Q: The site on bacterial ketosteroid isomerase mixes nonpolar side chains with charged ones. How can a nanobody cover the former while accommodating the latter?

The target is: MTGVQSKTKHPAHEAGRRSREAVIARDKEAWLSVFADGAIVEDPIGPSAFDPEGTGHRGRDAISAFWDKAIAPTDKIEFVFRDTYQCGNEEANVGHILITTGDYQITAEGVFTYKANDEGQMVALRAYWEMDRAAASAKKVSG

The starting binder, numbered sequentially rather than by antibody convention, is: ELQLVESGGGLVQAGGSLTVSCAASGRTLSDYDAGWSRQAPGKERELVAVIKTDGSTSYADTVKGRFTISRDNAKNTLYLQMNSLKPEDTAMYYCAAWNWALGFIPYWGQGTQVTVSG

Predicted complex (target, then binder):
């Protein structure tokens, strides 16, 4: 793989990659293993159907419950990022997530960020997307 | 199983008003975010209005100020009041409901035709 620049190994990039791979494989235990003790997931950030109080899912039990609520019910999740920015121990990805459940696919357009600690563990997964906008994108993909 | 049936479409003159309705059955509509989408021939479906479970509303820029979404919980019915209608509003109007907390699967009605003549 010659010619690849700027996207050398970065702790947040690697943590994000491990997170996405576990989600794609639908492997909850692999996904939970990405996170440091006391990590937070905000996906989406703020009050939402997944987080009515908007305070985030902090720690293993809350992050595990988030998986059961938001990821487990889906059939397939795909990540399509068109731009990536790395600053400090953080990475921001611009693009969308494609979520397939049954015959329907939605597009969660937004910004998806990862922050890692020095050990390469995820300390924060924070996603900027709007649930109504994603729901509005729903389309039948088979049928 | 939530079922949605639209009614109230028809022919209306440009500048006129029309209300379309969506009767829900099988489940309580107020447990869902709900909305109206429209599709003109040869065009993609466009979500034009949303009312959330907490009662807050949002609108597409193309209809903001002219359309009003509302819900009557006692009748389990969603409404779209359309004012200042334009020929561009001509479309099949579909009622939709969804709830992210209940495992997202959108429910759609069969649609009701609104035709705006100039």
């Amino acid at each position: 793989m010659t010619g690849v620049q700027s996207k050398t190994k970065h702790p947040a990039h690697e943590a994000g990659r491990r997170s996405r791979e576990a989600v794609i494989a639908r492997d909850k235990e692999a996904w939970l293993s990405v996170f440091a003790d006391g990590a937070i997931v905000e996906d989406p950030i703020g009050p939402s159907a997944f987080d009515p109080e908007g305070t985030g899912h902090r720690g293993r039990d809350a992050i595990s419950a988030f998986w059961d609520k938001a990821i487990a019910p889906t059939d397939k999740i795909e990540f399509v990022f068109r731009d990536t920015y790395q600053c400090g121990n953080e990475e921001a990805n611009v693009g969308h997530i494609l979520i397939t459940t049954g015959d329907y696919q939605i597009t969660a357009e937004g910004v998806f960020t990862y922050k890692a600690n020095d050990e390469g563990q995820m300390v924060a997964l924070r996603a900027y997307w709007e649930m109504d906008r994603a729901a509005a994108s729903a389309k039948k993909v088979s049928g | 199983e939530l079922q949605l049936v639209e009614s109230g479409g028809g022919l209306v003159q440009a500048g006129g008003s029309l209300t379309v309705s969506c009767a829900a059955s099988g489940r309580t509509l107020s447990d869902y975010d709900a909305g109206w989408s429209r599709q003109a021939p040869g065009k993609e479906r466009e979500l034009v209005a949303v009312i959330k479970t907490d009662g807050s509303t949002s609108y597409a820029d193309t209809v903001k100020g002219r359309f009003t979404i509302s819900r009557d919980n006692a009748k389990n019915t969603l409404y779209l009041q359309m004012n200042s209608l334009k020929p561009e509003d001509t479309a099949m109007y579909y009622c939709a409901a969804w709830n992210w907390a209940l495992g997202f699967i959108p429910y759609w009605g069969q649609g009701t035709q609104v035709t705006v003549s100039g």

A: Each round tests that against the incumbent, the best design so far. All structures and effects come from computational prediction, not measurement.

Q: In the binder's CDR3, W100 lies against target F50, I106, W129, M131, A134 and A135, and hydrogen-bonds to M131's backbone. Does W100E gain or lose affinity?

A: It loses a great deal of predicted affinity, and no reliable bound arrangement emerges. A carboxylate probably suits this nonpolar patch poorly.

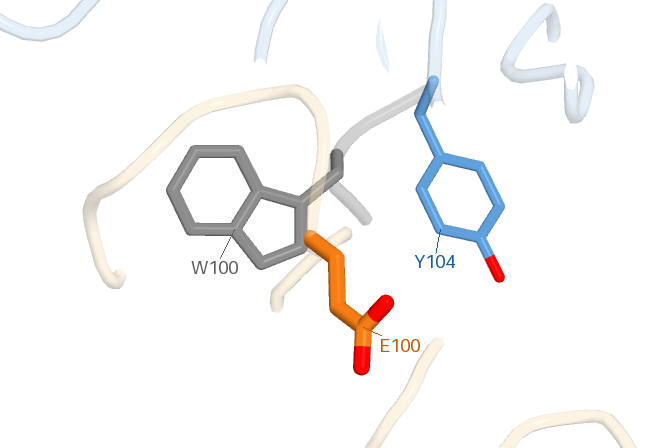
W100E near target Y104, with the old binder overlaid on the new pose, the old side chain gray, the new orange and the target blue. Only one of the repeated predictions is pictured each time, with dashes for its possible hydrogen bonds; the text follows the consensus of the predictions, so the two can differ.

Q: W100L offers that patch a nonpolar side chain. Is it a poorer binder?

A: Yes, predicted to be far poorer, and its placement is uncertain. Hydrophobicity alone seems insufficient without tryptophan's broad ring.

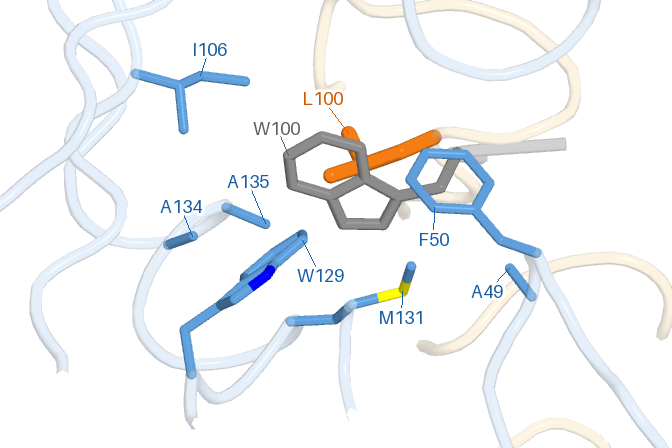
W100L with target A49, F50, I106, W129, M131, A134 and A135.

Q: In CDR2, K52 forms a salt bridge with target D132. With K52R, is there gain, loss or no real change?

A: No real change is predicted, so the incumbent stays. Arginine makes the same bridge, and either cation apparently serves here.

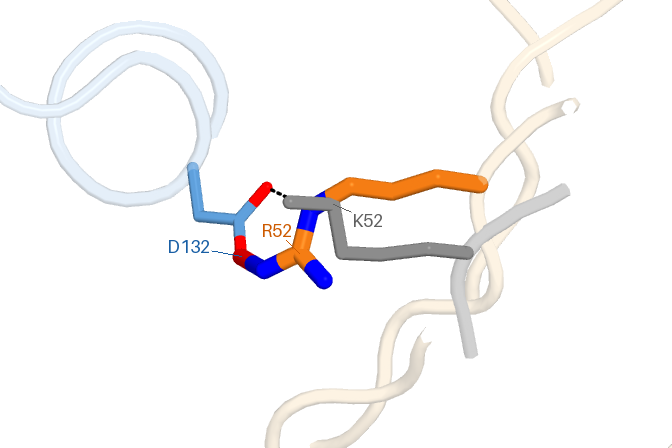
K52R with target D132.

Q: In CDR3, A101 only grazes target A49. Is A101L positive, negative or null for affinity?

A: Positive, the prediction says, and it becomes the incumbent. Leucine rests against target A49 and F50, probably covering nonpolar surface beyond alanine's reach.

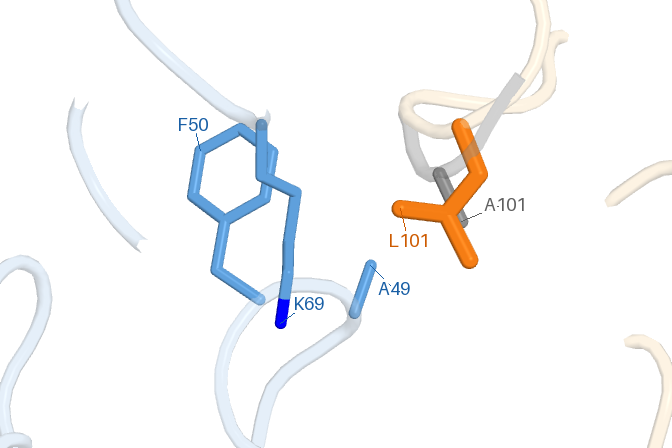
A101L with target A49, F50 and K69.

Q: Does L101Q, replacing that leucine against target A49 and F50, gain or lose affinity?

A: It loses predicted affinity. Glutamine hydrogen-bonds to the backbone of target A49, and binder W98 to target D132, but binder P106 leaves target Y104. The new bonds apparently cannot repay the lost packing.

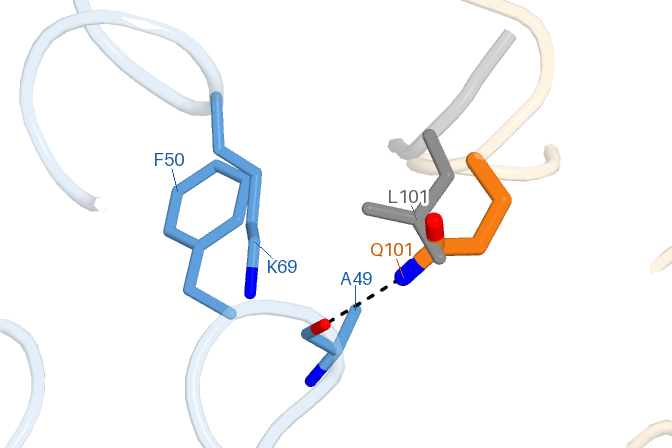
L101Q with target A49, F50 and K69.

Q: With L101 in place, K52R again replaces the lysine paired with target D132. Is this a poorer binder?

A: No, it is predicted to be better, and is carried forward. The bridge persists, while binder G103 gains a backbone hydrogen bond to target T101, binder I105 meets that threonine, and binder F104 meets target A138. Binder D33 and W98 draw away from target D132, and binder L101 from target A49. The benefit may come from this resettling, which separates two like charges.

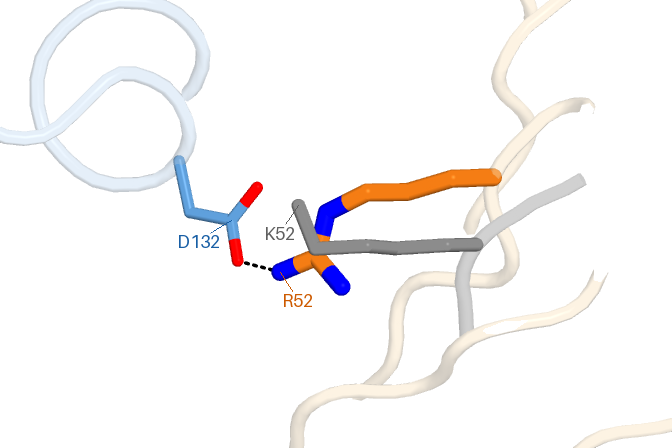
K52R beside target D132.

Q: In CDR3, L101 now touches target F50 and K69, F104 touches target I106, A135 and A138, and P106 touches target Y104. Say we make L101F/F104V/P106I: gain, loss or no real change?

A: A large predicted loss. With no dependable pose and three simultaneous edits, the blame cannot be assigned.

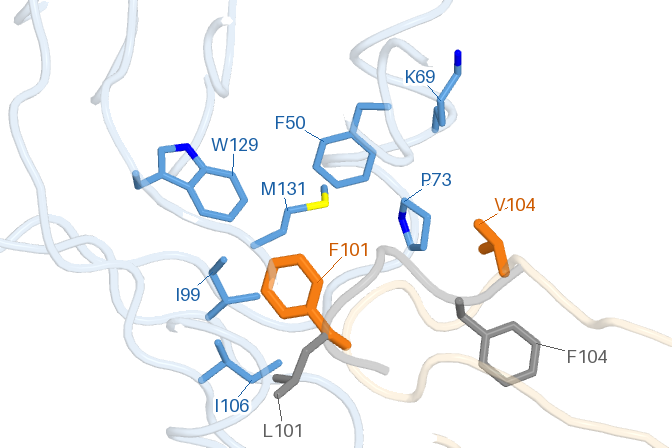
L101F and F104V, old binder overlaid on the new pose, with target F50, K69, P73, I99, I106, W129 and M131.

Q: The patch beneath binder W100 now includes target A49. How does W100Q rate for affinity?

A: Strongly negative in the prediction, with no trustworthy pose. Glutamine is neutral, so glutamate's charge is probably not the whole problem: both lack the large nonpolar ring.

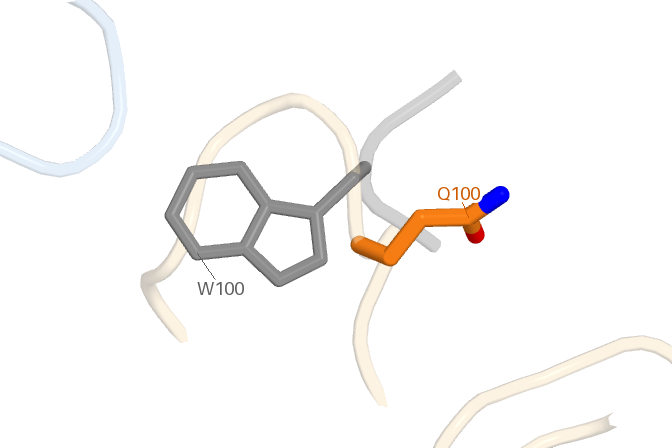
W100Q, old binder overlaid on the new pose, with no target residue near enough to draw.

Q: In CDR3, N99 has no stable target partner, I105 touches target T101 and Y104, and P106 touches that same tyrosine. Does N99R/I105S/P106V gain or lose affinity?

A: It gains predicted affinity, and all three edits join the incumbent. Binder V106 keeps the tyrosine contact, while R99 and S105 make no lasting ones. Binder F104 reaches target T101 as binder G103 loses its bond there, and binder W98 and D33 return toward target D132. These mixed changes neither explain the gain nor single out an edit.

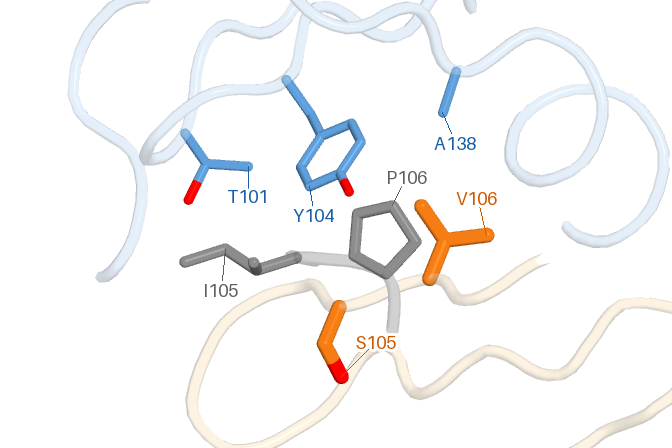
P106V and I105S with target T101, Y104 and A138.

Q: L101Y replaces the leucine lying against target F50 and K69. Is it a poorer binder?

A: Yes, poorer as modelled. Tyrosine finds no consistent contact, perhaps because its rigid ring cannot settle where leucine does.

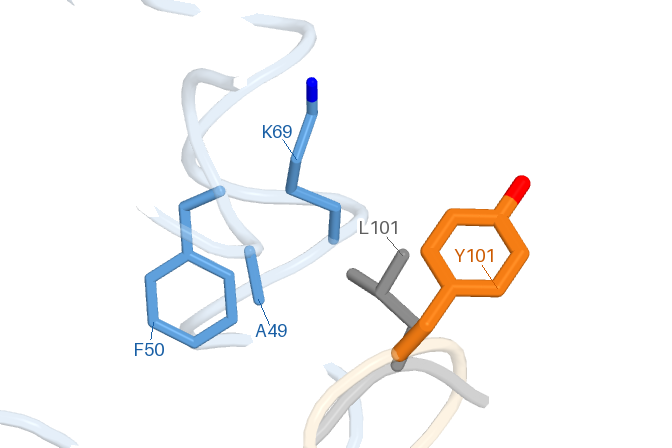
L101Y with target A49, F50 and K69.

Q: In CDR3, G103 just brushes target P73. Does G103M bring gain, loss or no real change?

A: A large computed loss. Methionine finds no regular partner, binder L101 leaves target K69, and binder F104 leaves target T101. The loop may need glycine's smallness or backbone freedom to position its neighbours.

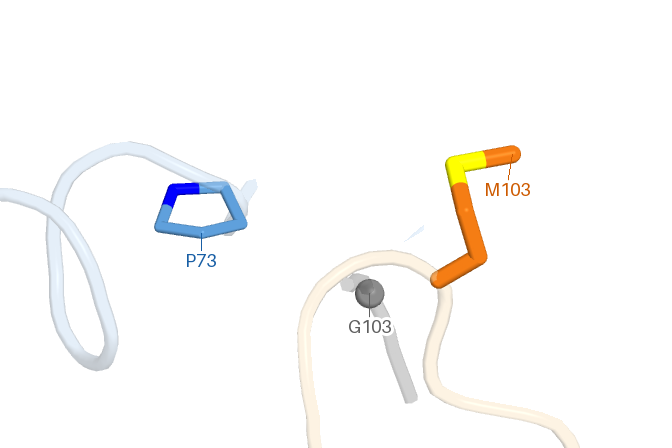
G103M with target P73.

Q: Returning to the leucine against target F50 and K69, how does L101W rate?

A: Strongly negative for predicted affinity. Tryptophan holds no contact, and binder F104 loses target T101. As with tyrosine, a bulky ring seems to fit badly.

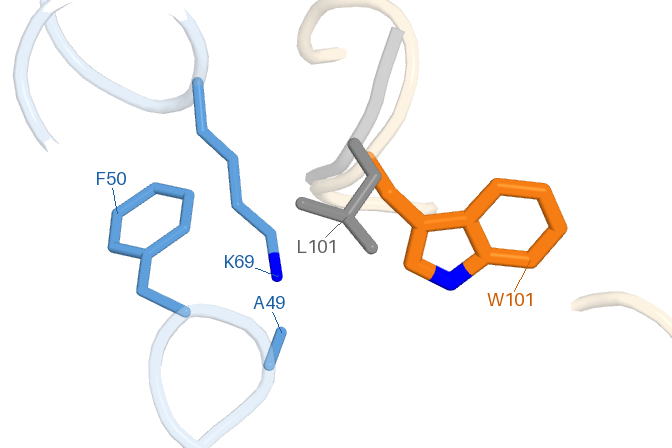
L101W with target A49, F50 and K69.

Q: Binder W100 still spans target A49, F50, I106, W129, M131, A134 and A135. Does W100V gain or lose affinity?

A: It is predicted to lose heavily. Valine retains only target A49, F50 and M131, and binder F104 slips off target A138. It appears too small to span the patch.

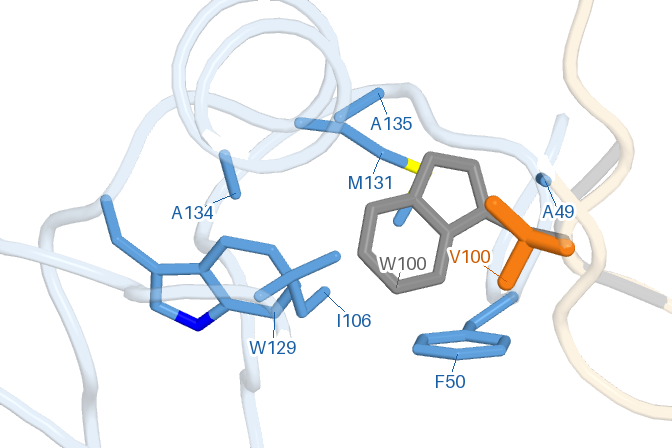
W100V with target A49, F50, I106, W129, M131, A134 and A135.

Q: In CDR2, S58 makes no persistent target contact. Is S58K a poorer binder?

A: No, it is predicted to be equivalent, and serine stays. Lysine forms a salt bridge with target E130, but the attraction may only offset the cost of shedding water and ordering the side chain.

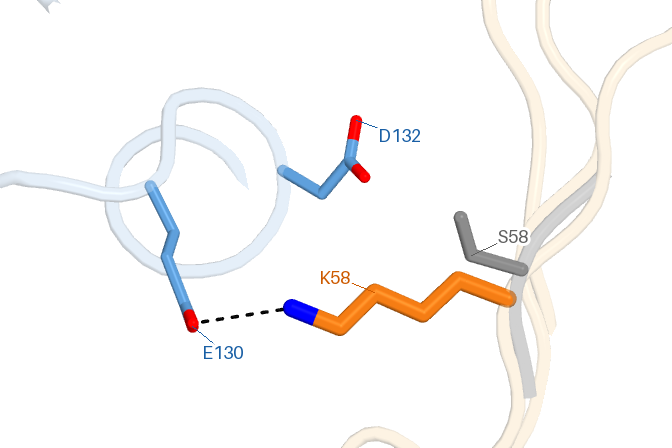
S58K with target E130 and D132.

Q: Binder F104 sits against target T101, I106, A135 and A138. Say we make F104I: gain, loss or no real change?

A: A predicted loss. Isoleucine keeps only target T101, adding a backbone hydrogen bond to it. Binder W108 bonds to the backbone of target A138, but binder V106 leaves target Y104. Again, hydrogen bonds seem a poor exchange for nonpolar packing.

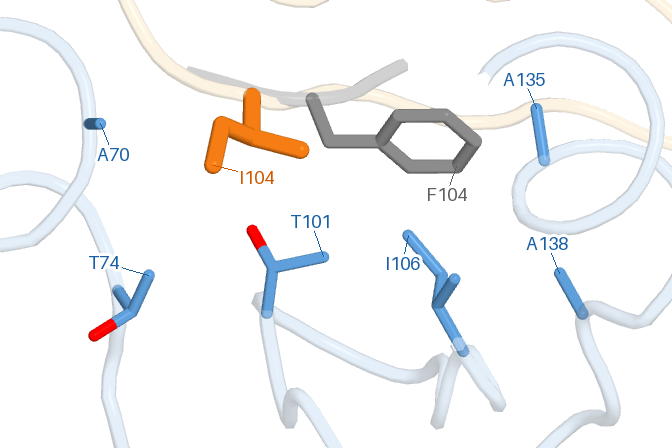
F104I with target A70, T74, T101, I106, A135 and A138.

Q: Which design is best overall?

A: The one carrying K52R/N99R/A101L/I105S/P106V, predicted to bind far better than the start, with a confidently modelled interface. Its sequence is: ELQLVESGGGLVQAGGSLTVSCAASGRTLSDYDAGWSRQAPGKERELVAVIRTDGSTSYADTVKGRFTISRDNAKNTLYLQMNSLKPEDTAMYYCAAWRWLLGFSVYWGQGTQVTVSG

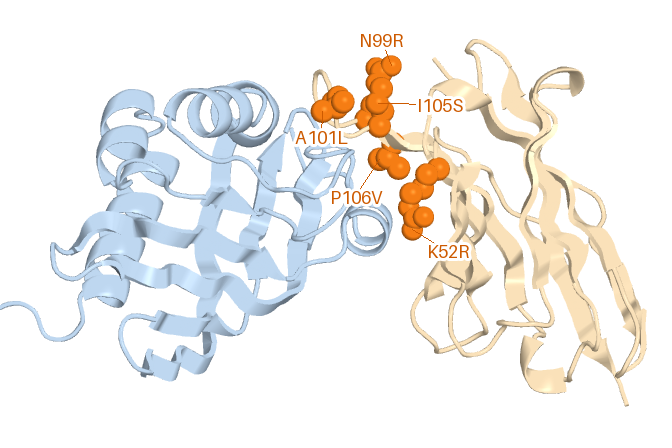
The final complex, with the target pale blue, the binder pale orange and side chains differing from the start as orange spheres.

Q: What does this target want from a binder?

A: The predictions favor a nonpolar CDR3 face with carefully sized side chains. Binder W100 covers the patch around target F50, W129 and M131, and every replacement tried fares far worse. Beside it, they favor a medium aliphatic residue at 101, glycine at 103, and phenylalanine at 104 against target I106, A135 and A138.

Binder V106 covers target Y104, though its support comes only alongside R99 and S105. Binder R52 pairs with target D132, outranking lysine only once L101 is present, while binder L47, V50 and W98 pack around that aspartate.

The predictions argue against shrinking binder W100 or F104, placing polar or bulky aromatic residues at 101, crowding 103, and giving up nonpolar packing for extra hydrogen bonds.